# Designing a nanobody against a TFAR19-related protein

The target is a DNA-binding TFAR19-related protein (PDCD5 family) from the TACK group of archaea, possibly just one domain of it. The site is a cluster of helices and their neighboring loops. The binder is a 121-residue nanobody.

Target sequence: MSYPNSDDENNISQEKNSELKAQKEQMLKQLLSPDARSRLNNIRMVKPDLANLVETYLVNLAAQGKMSGQISDEQLKQILLSIQQPKRDFKINRV

Starting nanobody: EVQLVESGGGLVQAGGSLRLSCAASGRGFAPLAMGWFRQAPGKERTFVARIYMLVGRTYYADSVKGRFTISRDNAKNTVYLQMNSLKPEDTAIYYCAAQGLLSSTEGFDYWGQGTQVTVSS

Here is the predicted structure of the unmutated complex.
């Protein structure tokens, strides 16, 4: 008498998760400049929840067609400041 | 092309309320922040309120704290300014502004044409 093998369902789910992670990483390589990607990787080592928040935000914007370019390191710094409490007032248009 | 379109301005008596709306549109555009500025006749344009779109963190000028509330709807790329307990000194042209996610400079790079708010005594 033989029993059904449940490993096939687990393997299929694990393969799909690996493919989704690979797609996300490929998209992030296209969305972030090398300097920005390096900064985000360093942040991941210390604050992984913050890195996940930023990565998910960028991937979702790209999937919605709201990204028409690559995030520079300076733009990543501005994104990070928008999440964290700034230490000084944000500059406004003054002429 | 990015466009910011304000609506909701008008004439209101002191103590009254108004709600301004600003919709941002543009192919490939996402705002990092949106906000409101105002310019009274003969005066410089001044900051009123700002909201960062990712987490919804808000900032207000001291003169409007407790009376004005900025909020956002990310699905519509729209921000709102609920203005309560209005005073005659709130009379101004109110401008919507946006900082693009891909902007190369700090500050607001995109501006609406403005909507008039007039508060009578």
């Amino acid at each position: 008498m033989s029993y059904p093998n449940s490993d096939d369902e687990n393997n299929i789910s694990q393969e799909k998760n690996s493919e989704l992670k690979a797609q996300k990483e490929q998209m992030l390589k296209q969305l972030l400049s090398p300097d920005a990607r390096s900064r985000l990787n360093n942040i991941r080592m210390v604050k992984p929840d913050l890195a996940n928040l930023v990565e998910t935000y960028l991937v979702n914007l790209a999937a919605q067609g709201k990204m028409s370019g690559q995030i520079s390191d300076e733009q990543l710094k501005q994104i990070l400041l928008s999440i964290q409490q700034p230490k000084r007032d944000f500059k406004i248009n003054r002429v | 092309e990015v466009q910011l379109v304000e609506s909701g301005g008008g004439l209101v008596q002191a103590g009254g309320s108004l709600r301004l709306s600003c919709a941002a549109s543009g192919r490939g555009f996402a705002p990092l922040a949106m906000g409101w500025f105002r310019q009274a006749p003969g005066k410089e344009r001044t900051f009123v309120a700002r909201i960062y779109m990712l987490v919804g963190r808000t900032y207000y000028a001291d003169s409007v704290k407790g009376r004005f509330t900025i909020s956002r709807d990310n699905a519509k790329n729209t921000v709102y300014l609920q203005m309560n307990s209005l005073k005659p000194e709130d009379t101004a042209i109110y401008y919507c502004a946006a900082q693009g996610l891909l902007s190369s400079t700090e500050g607001f790079d995109y501006w609406g044409q403005g909507t008039q708010v007039t508060v009578s005594s």

All structures and binding changes here are computed, not measured in the lab. Numbering runs sequentially along each chain, not by an antibody scheme.

In the starting model, the nanobody's three binding loops, CDR1, CDR2 and CDR3, meet a largely hydrophobic target surface that includes Leu53, Tyr57, Leu61, Ile71, Ile79 and Ile83. Every mutation is in the nanobody, and each design is compared with the parent sequence, the best so far.

## Tyr52 to Met

Should I worry that Tyr52 to Met might wreck binding? Yes, binding is predicted to worsen sharply. In CDR2, Tyr52 rests against the target's Ser82, whereas the methionine design has no reliable placement on the target. A flexible chain may be a poor substitute for a flat, rigid ring.

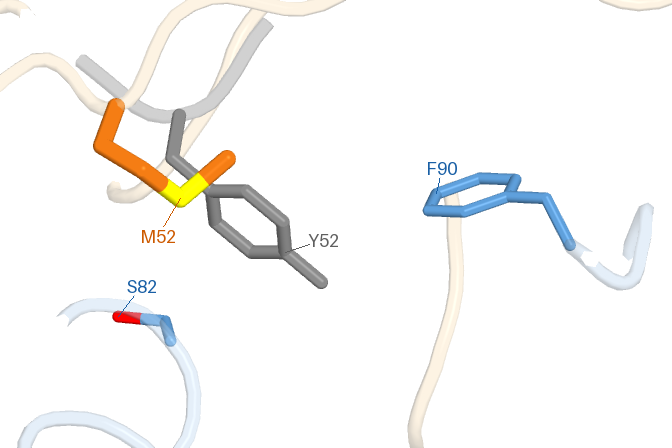
Tyr52 to Met beside the target's Ser82 and Phe90, with the old side chain gray, the new one orange and target residues blue. These views use one predicted model apiece and draw its polar contacts as dashes; the description keeps to bonds found in a majority of the models.

## Leu32 to Tyr

Does Leu32 to Tyr leave affinity intact? No, predicted affinity drops steeply. Leu32, in CDR1, nestles against the target's Gln78, Ile79 and Ser82 along one helix. With tyrosine, the model finds no convincing complex, perhaps because the ring is too large for that space.

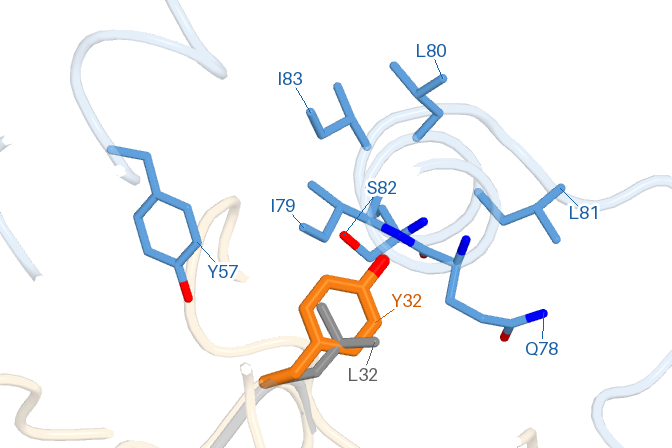
Leu32 to Tyr, overlaid on the parent's pose, near the target's Gln78, Ile79 and Ser82.

## Tyr52 to Met with Leu101 to Val

Does pairing Tyr52 to Met with Leu101 to Val hurt binding? Yes, it is predicted to hurt. In the parent, CDR3's Leu101 sits among the target's Tyr57, Met67, Ile71 and Ile79, which a shorter valine might struggle to reach. The drop is smaller than with Met52 alone, but neither design docks reliably, so valine's own effect is uncertain.

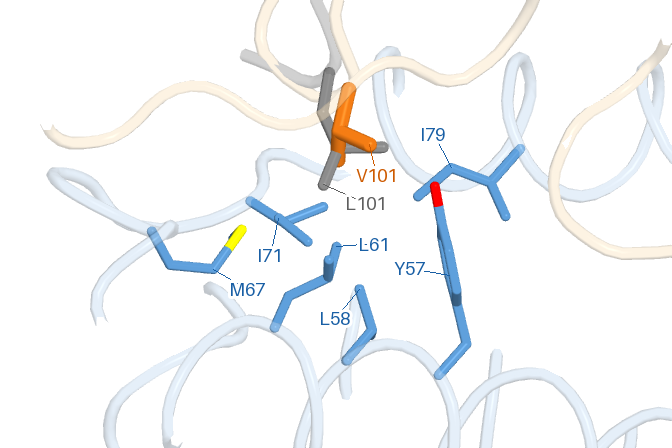
Leu101 to Val among the target's Tyr57, Met67, Ile71 and Ile79.

## Ala30 to Leu

Is there reason to worry about Ala30 to Leu? Yes, modelled binding is much worse. The methyl group of CDR1's Ala30 lies against the target's Leu61, and the leucine design yields no trustworthy pose. A hydrophobic neighbor does not guarantee room for a larger hydrophobic side chain, and this spot probably has little to spare.

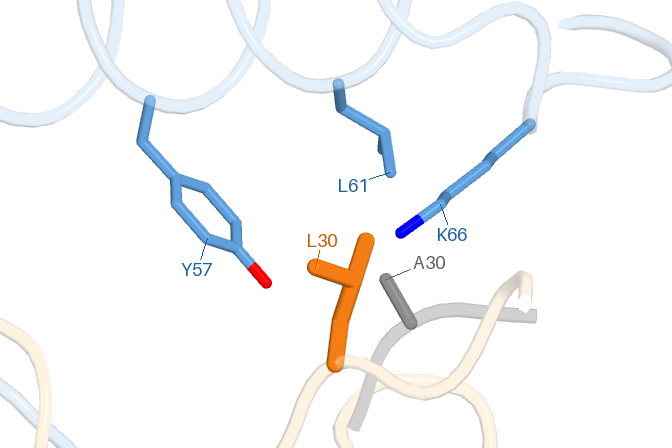
Ala30 to Leu near the target's Tyr57, Leu61 and Lys66.

## Gly28 to Tyr

Does affinity survive Gly28 to Tyr intact? No, it is predicted to fall. Gly28, in CDR1, makes a backbone hydrogen bond to the target's Ser68. Tyrosine merely leans on that residue, and the binder's Leu102 loses contact with the target's Gly69. Glycine may allow a close approach to this loop that a ring prevents.

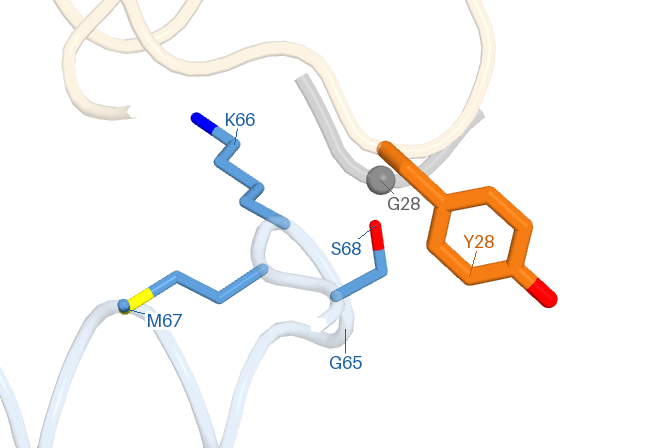
Gly28 to Tyr beside the target loop from Gly65 to Ser68.

## Tyr59 to Trp

Does Tyr59 to Trp hurt binding? No, predicted binding is essentially unchanged. Tyr59, in CDR2, only grazes the target's Pro86, and tryptophan brushes Pro86 and Phe90 just as lightly. The larger ring seems to find little to grip, and the parent sequence stays.

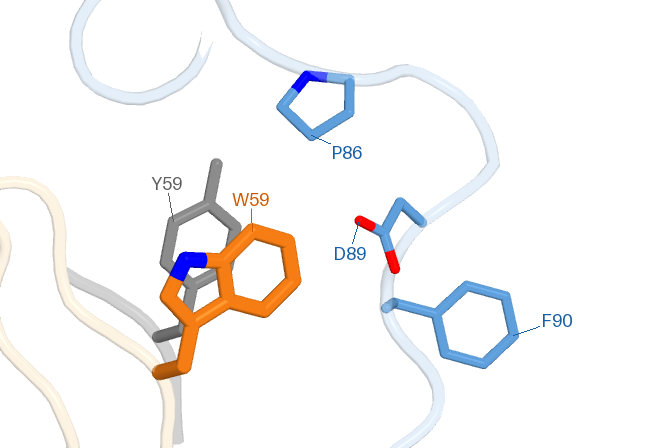
Tyr59 to Trp near the target's Pro86, Asp89 and Phe90.

## Tyr52 to Phe

Should I worry that Tyr52 to Phe might wreck binding? No, the prediction leaves binding about where it was. Phenylalanine rests on the target's Ser82 just as tyrosine does. Together with the methionine result, this suggests that the ring matters and the hydroxyl is dispensable. With no clear gain, Tyr52 stays.

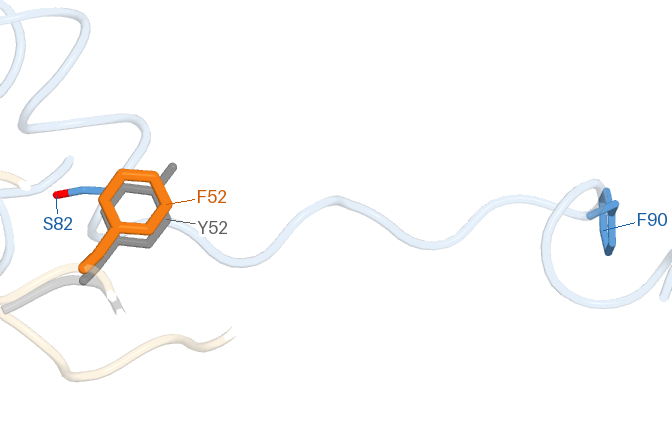
Tyr52 to Phe beside the target's Ser82 and Phe90.

## Glu106 to Ser

Does Glu106 to Ser leave affinity as it is? No, predicted affinity increases. Glu106, in CDR3, lies against the target's Gln78 and hydrogen-bonds to it, while serine hardly reaches it. Meanwhile, the binder's Gly28 gains a backbone-to-backbone hydrogen bond with the target's Gly65. Removing a long, charged side chain may let the nanobody settle differently. Ser106 joins the parent sequence.

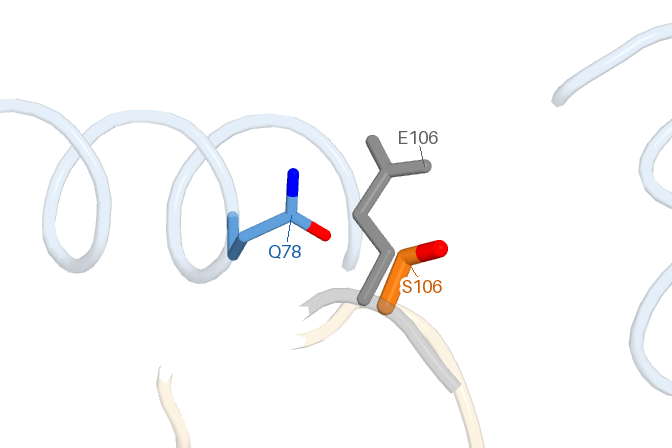
Glu106 to Ser beside the target's Gln78.

## Leu102 to Ile

Does Leu102 to Ile hurt binding? Yes, modelled binding weakens. Both versions of this CDR3 residue contact the target's Gly69 and Ile71, but isoleucine loses the backbone hydrogen bond to the target's Gln75. It branches closer to the main chain, which may disturb the geometry that bond needs.

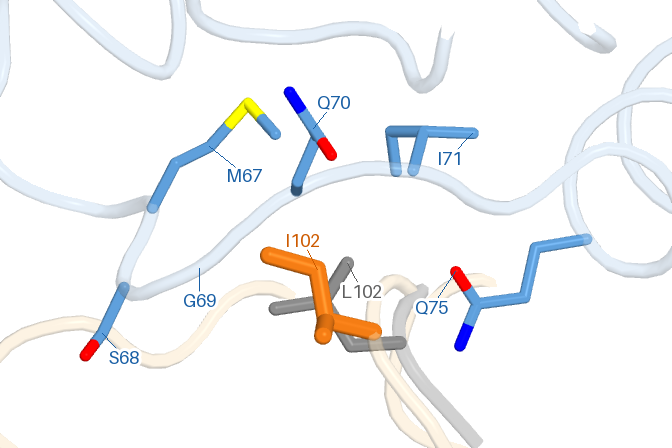
Leu102 to Ile near the target's Gly69, Ile71 and Gln75.

## Phe29 to Asp

Is there reason to worry about Phe29 to Asp? Yes, binding is predicted to worsen. Either side chain at this CDR1 position only skims the target's Lys66, so the new negative charge gains no salt bridge. Elsewhere, the binder's Gly28 and Asn74 lose their backbone hydrogen bonds to the target's Gly65 and Lys66, respectively. Phenylalanine may help hold CDR1 in shape.

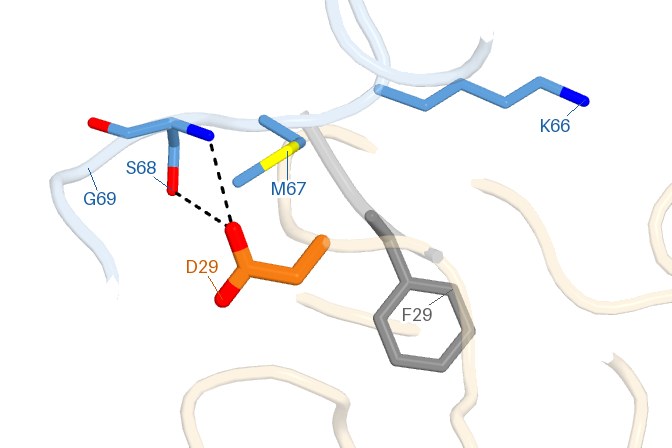
Phe29 to Asp beside the target loop from Lys66 to Gly69.

## Val55 to Leu

Does Val55 to Leu leave affinity intact? No, computed affinity drops. Val55, in CDR2, presses against the target's Ile83, and leucine keeps that contact while also reaching the target's Leu53. The contacts do not explain the loss, but they show that touching more of the target is not automatically an improvement.

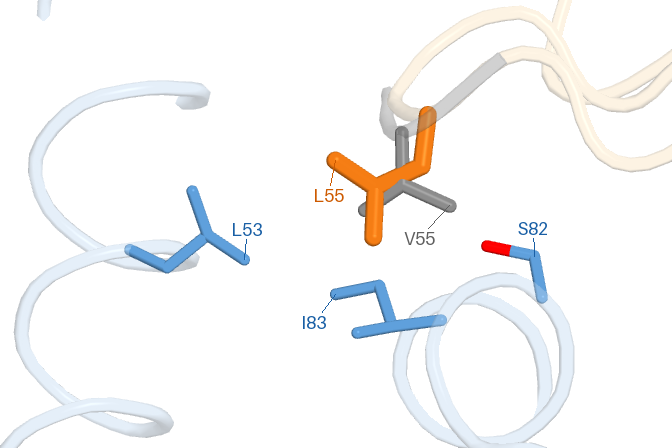
Val55 to Leu near the target's Leu53, Ser82 and Ile83.

## Tyr59 to Arg

Does Tyr59 to Arg hurt binding? No, it is predicted to help. In the current parent, Tyr59 lies against the target's Pro86, whereas arginine makes no lasting target contact. However, the binder's nearby Arg57 trades a hydrogen bond to the backbone of the target's Ile83 for bonds to the backbone of Leu81 and Ser82. The binder's Leu102 also picks up the target's Ser68. The benefit may therefore be indirect. Arg59 is carried forward.

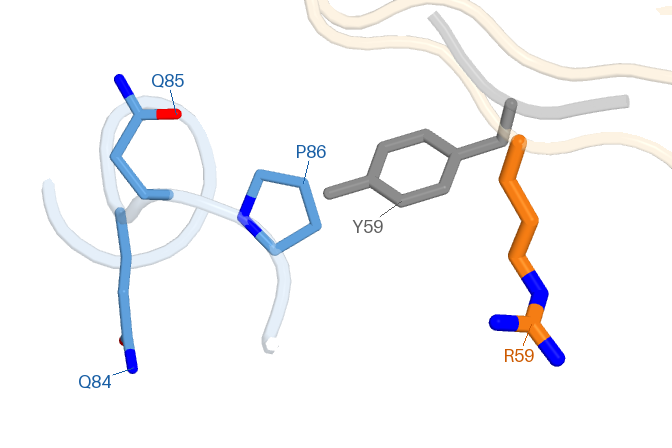
Tyr59 to Arg near the target's Gln84, Gln85 and Pro86.

## Leu54 to Tyr

Should I worry that Leu54 to Tyr might wreck binding? Yes, the predicted loss is large. CDR2's Leu54 fits into a hydrophobic patch formed by the target's Leu53, Tyr57 and Ile83. The tyrosine design cannot be placed with confidence, plausibly because the patch has no room for a long ring with a polar tip.

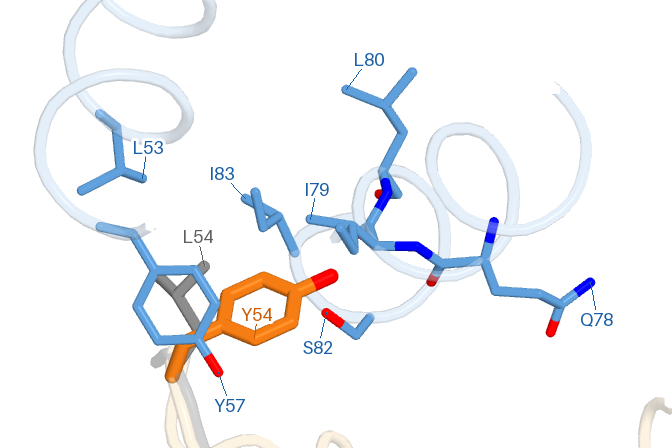
Leu54 to Tyr, overlaid on the parent's pose, near the target's Leu53, Tyr57 and Ile83.

## Leu32 to Ile with Ser104 to Gly

Does affinity stay intact with Leu32 to Ile and Ser104 to Gly? No, predicted affinity plunges, and no dependable pose emerges. In the parent, Leu32 sits against the target's Gln78, Ile79 and Ser82, while CDR3's Ser104 only grazes the target's Gln75. Isoleucine could fit the helix poorly, or glycine could loosen CDR3. This design cannot separate the two.

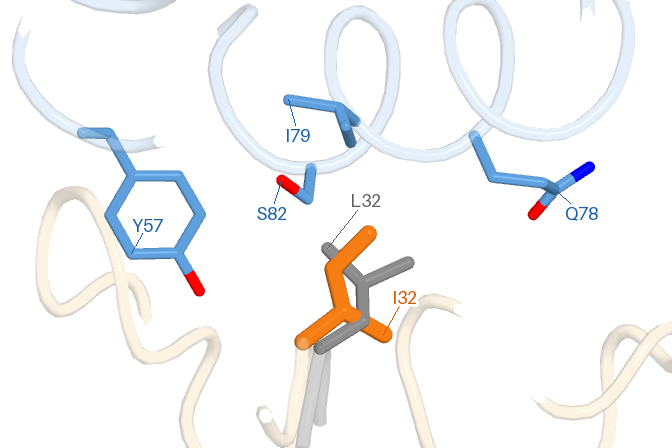
Leu32 to Ile near the target's Gln78, Ile79 and Ser82.

## Leu54 to Ile

Does Leu54 to Ile hurt binding? No, modelled binding improves. Isoleucine meets the same target residues as leucine, namely Leu53, Tyr57 and Ile83, so the contacts alone do not explain the gain. Unlike tyrosine, it keeps leucine's size and nonpolar character, and its different branching may fit more snugly. Ile54 enters the parent sequence.

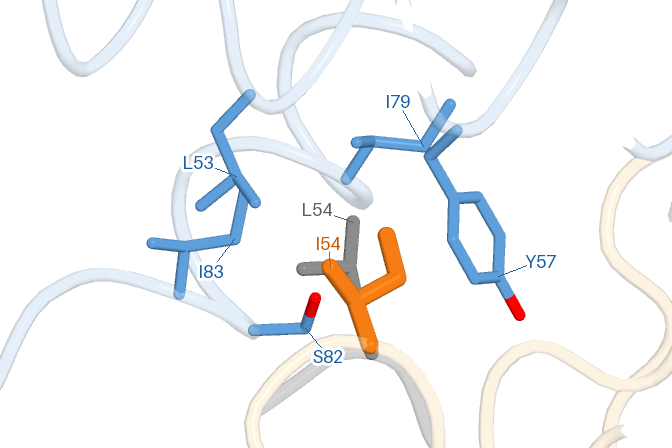
Leu54 to Ile among the target's Leu53, Tyr57 and Ile83.

## Arg57 to Gly

Is there reason to worry about Arg57 to Gly? Yes, binding is expected to weaken. The binder's Arg57, in CDR2, lies along the target's Gln85 and hydrogen-bonds to the backbone of Leu81, Ser82 and Gln84. Arginine suits the end of a helix like this one, where carbonyl oxygens lack partners. Glycine gives up these contacts, and the binder's Phe47 and Phe108 also lose the target's Val95.

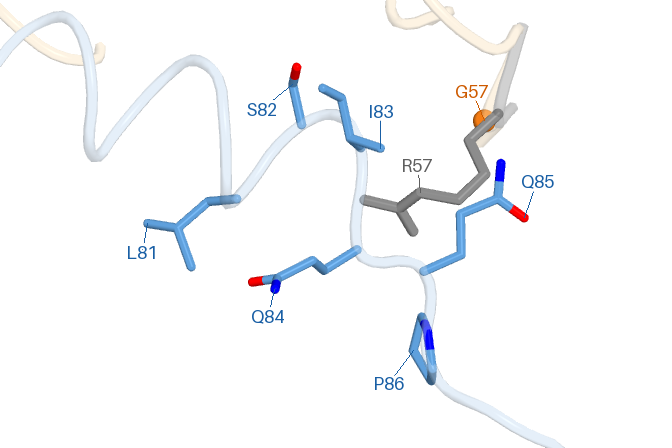
Arg57 to Gly beside the target stretch from Leu81 to Pro86.

## Leu102 to Gln with Ser104 to Thr

Do Leu102 to Gln and Ser104 to Thr leave affinity as it is? No, predicted affinity rises. Leu102 contacts the target's Gly69 and Ile71, with a backbone hydrogen bond to Gln75. Glutamine keeps that bond, lies against the target's Met67, Ser68, Ile71 and Gln75, and adds hydrogen bonds to the backbone of Ser68 and Gln70. An amide suits such exposed loop backbone.

Position 104 goes from brushing the target's Gln75 to making no consistent contact. The binder's Ser103 also loses its backbone hydrogen bond to Gln75, and Leu101 trades the target's Met67 for Tyr57. The new bonds offer a plausible explanation, but neither mutation is tested alone, so the gain belongs to the pair. Both are kept.

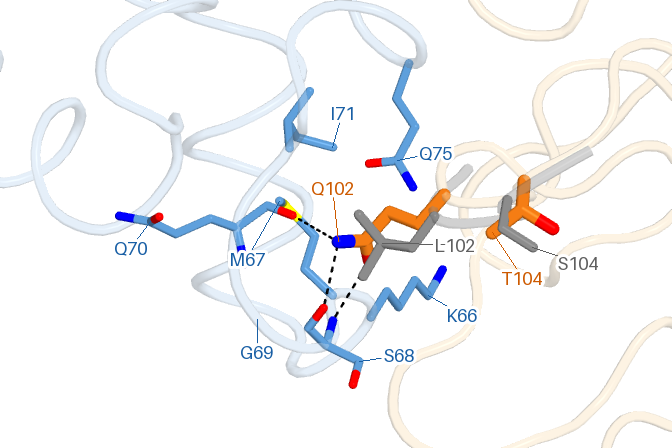
Leu102 to Gln and Ser104 to Thr near the target's Met67, Ser68, Gln70, Ile71 and Gln75.

## The resulting design

The best design combines Leu54 to Ile, Tyr59 to Arg, Leu102 to Gln, Ser104 to Thr and Glu106 to Ser. It is predicted to bind far better than the starting nanobody, with a confidently modelled interface. In this model, Arg59 forms a salt bridge with the target's Asp89, while Arg57 still lies along the target's Gln85 but no longer shows its earlier hydrogen bonds.

Final nanobody: EVQLVESGGGLVQAGGSLRLSCAASGRGFAPLAMGWFRQAPGKERTFVARIYMIVGRTRYADSVKGRFTISRDNAKNTVYLQMNSLKPEDTAIYYCAAQGLQSTTSGFDYWGQGTQVTVSS

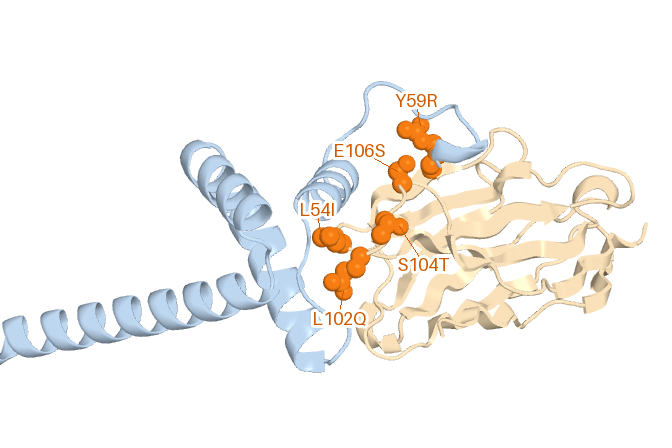
The final complex, with the target pale blue, the binder pale orange and side chains that differ from the start as orange spheres.

## What this target wants

At the helices, the predictions favor closely fitted nonpolar side chains. The binder's Ala30 meets the target's Leu61, Leu32 meets Ile79 and its neighbors, and Leu101 meets Tyr57 and Ile79. Ile54 and Val55 cover the patch around the target's Ile83, and position 52 does best with an aromatic ring against Ser82. The framework's Phe37 and Phe47, never varied, rest on the target's Ile92.

At the loops, the predictions favor polar partners. The backbone of the binder's Gly28, Phe29 and Ala30 hydrogen-bonds to that of the target's Gly65 and Lys66. Gln102, favored together with Thr104, bonds to the loop backbone just beyond. Arginine is preferred at binder positions 57 and 59, near the target's Gln85 and Asp89, and serine beats glutamate at 106.

The predictions argue against extra bulk at binder positions 28, 30, 32, 54 and 55, against replacing the ring at 29 with aspartate or at 52 with methionine, and against stripping away Arg57. Even isomers need testing site by site: isoleucine is favored over leucine at 54, but not at 102.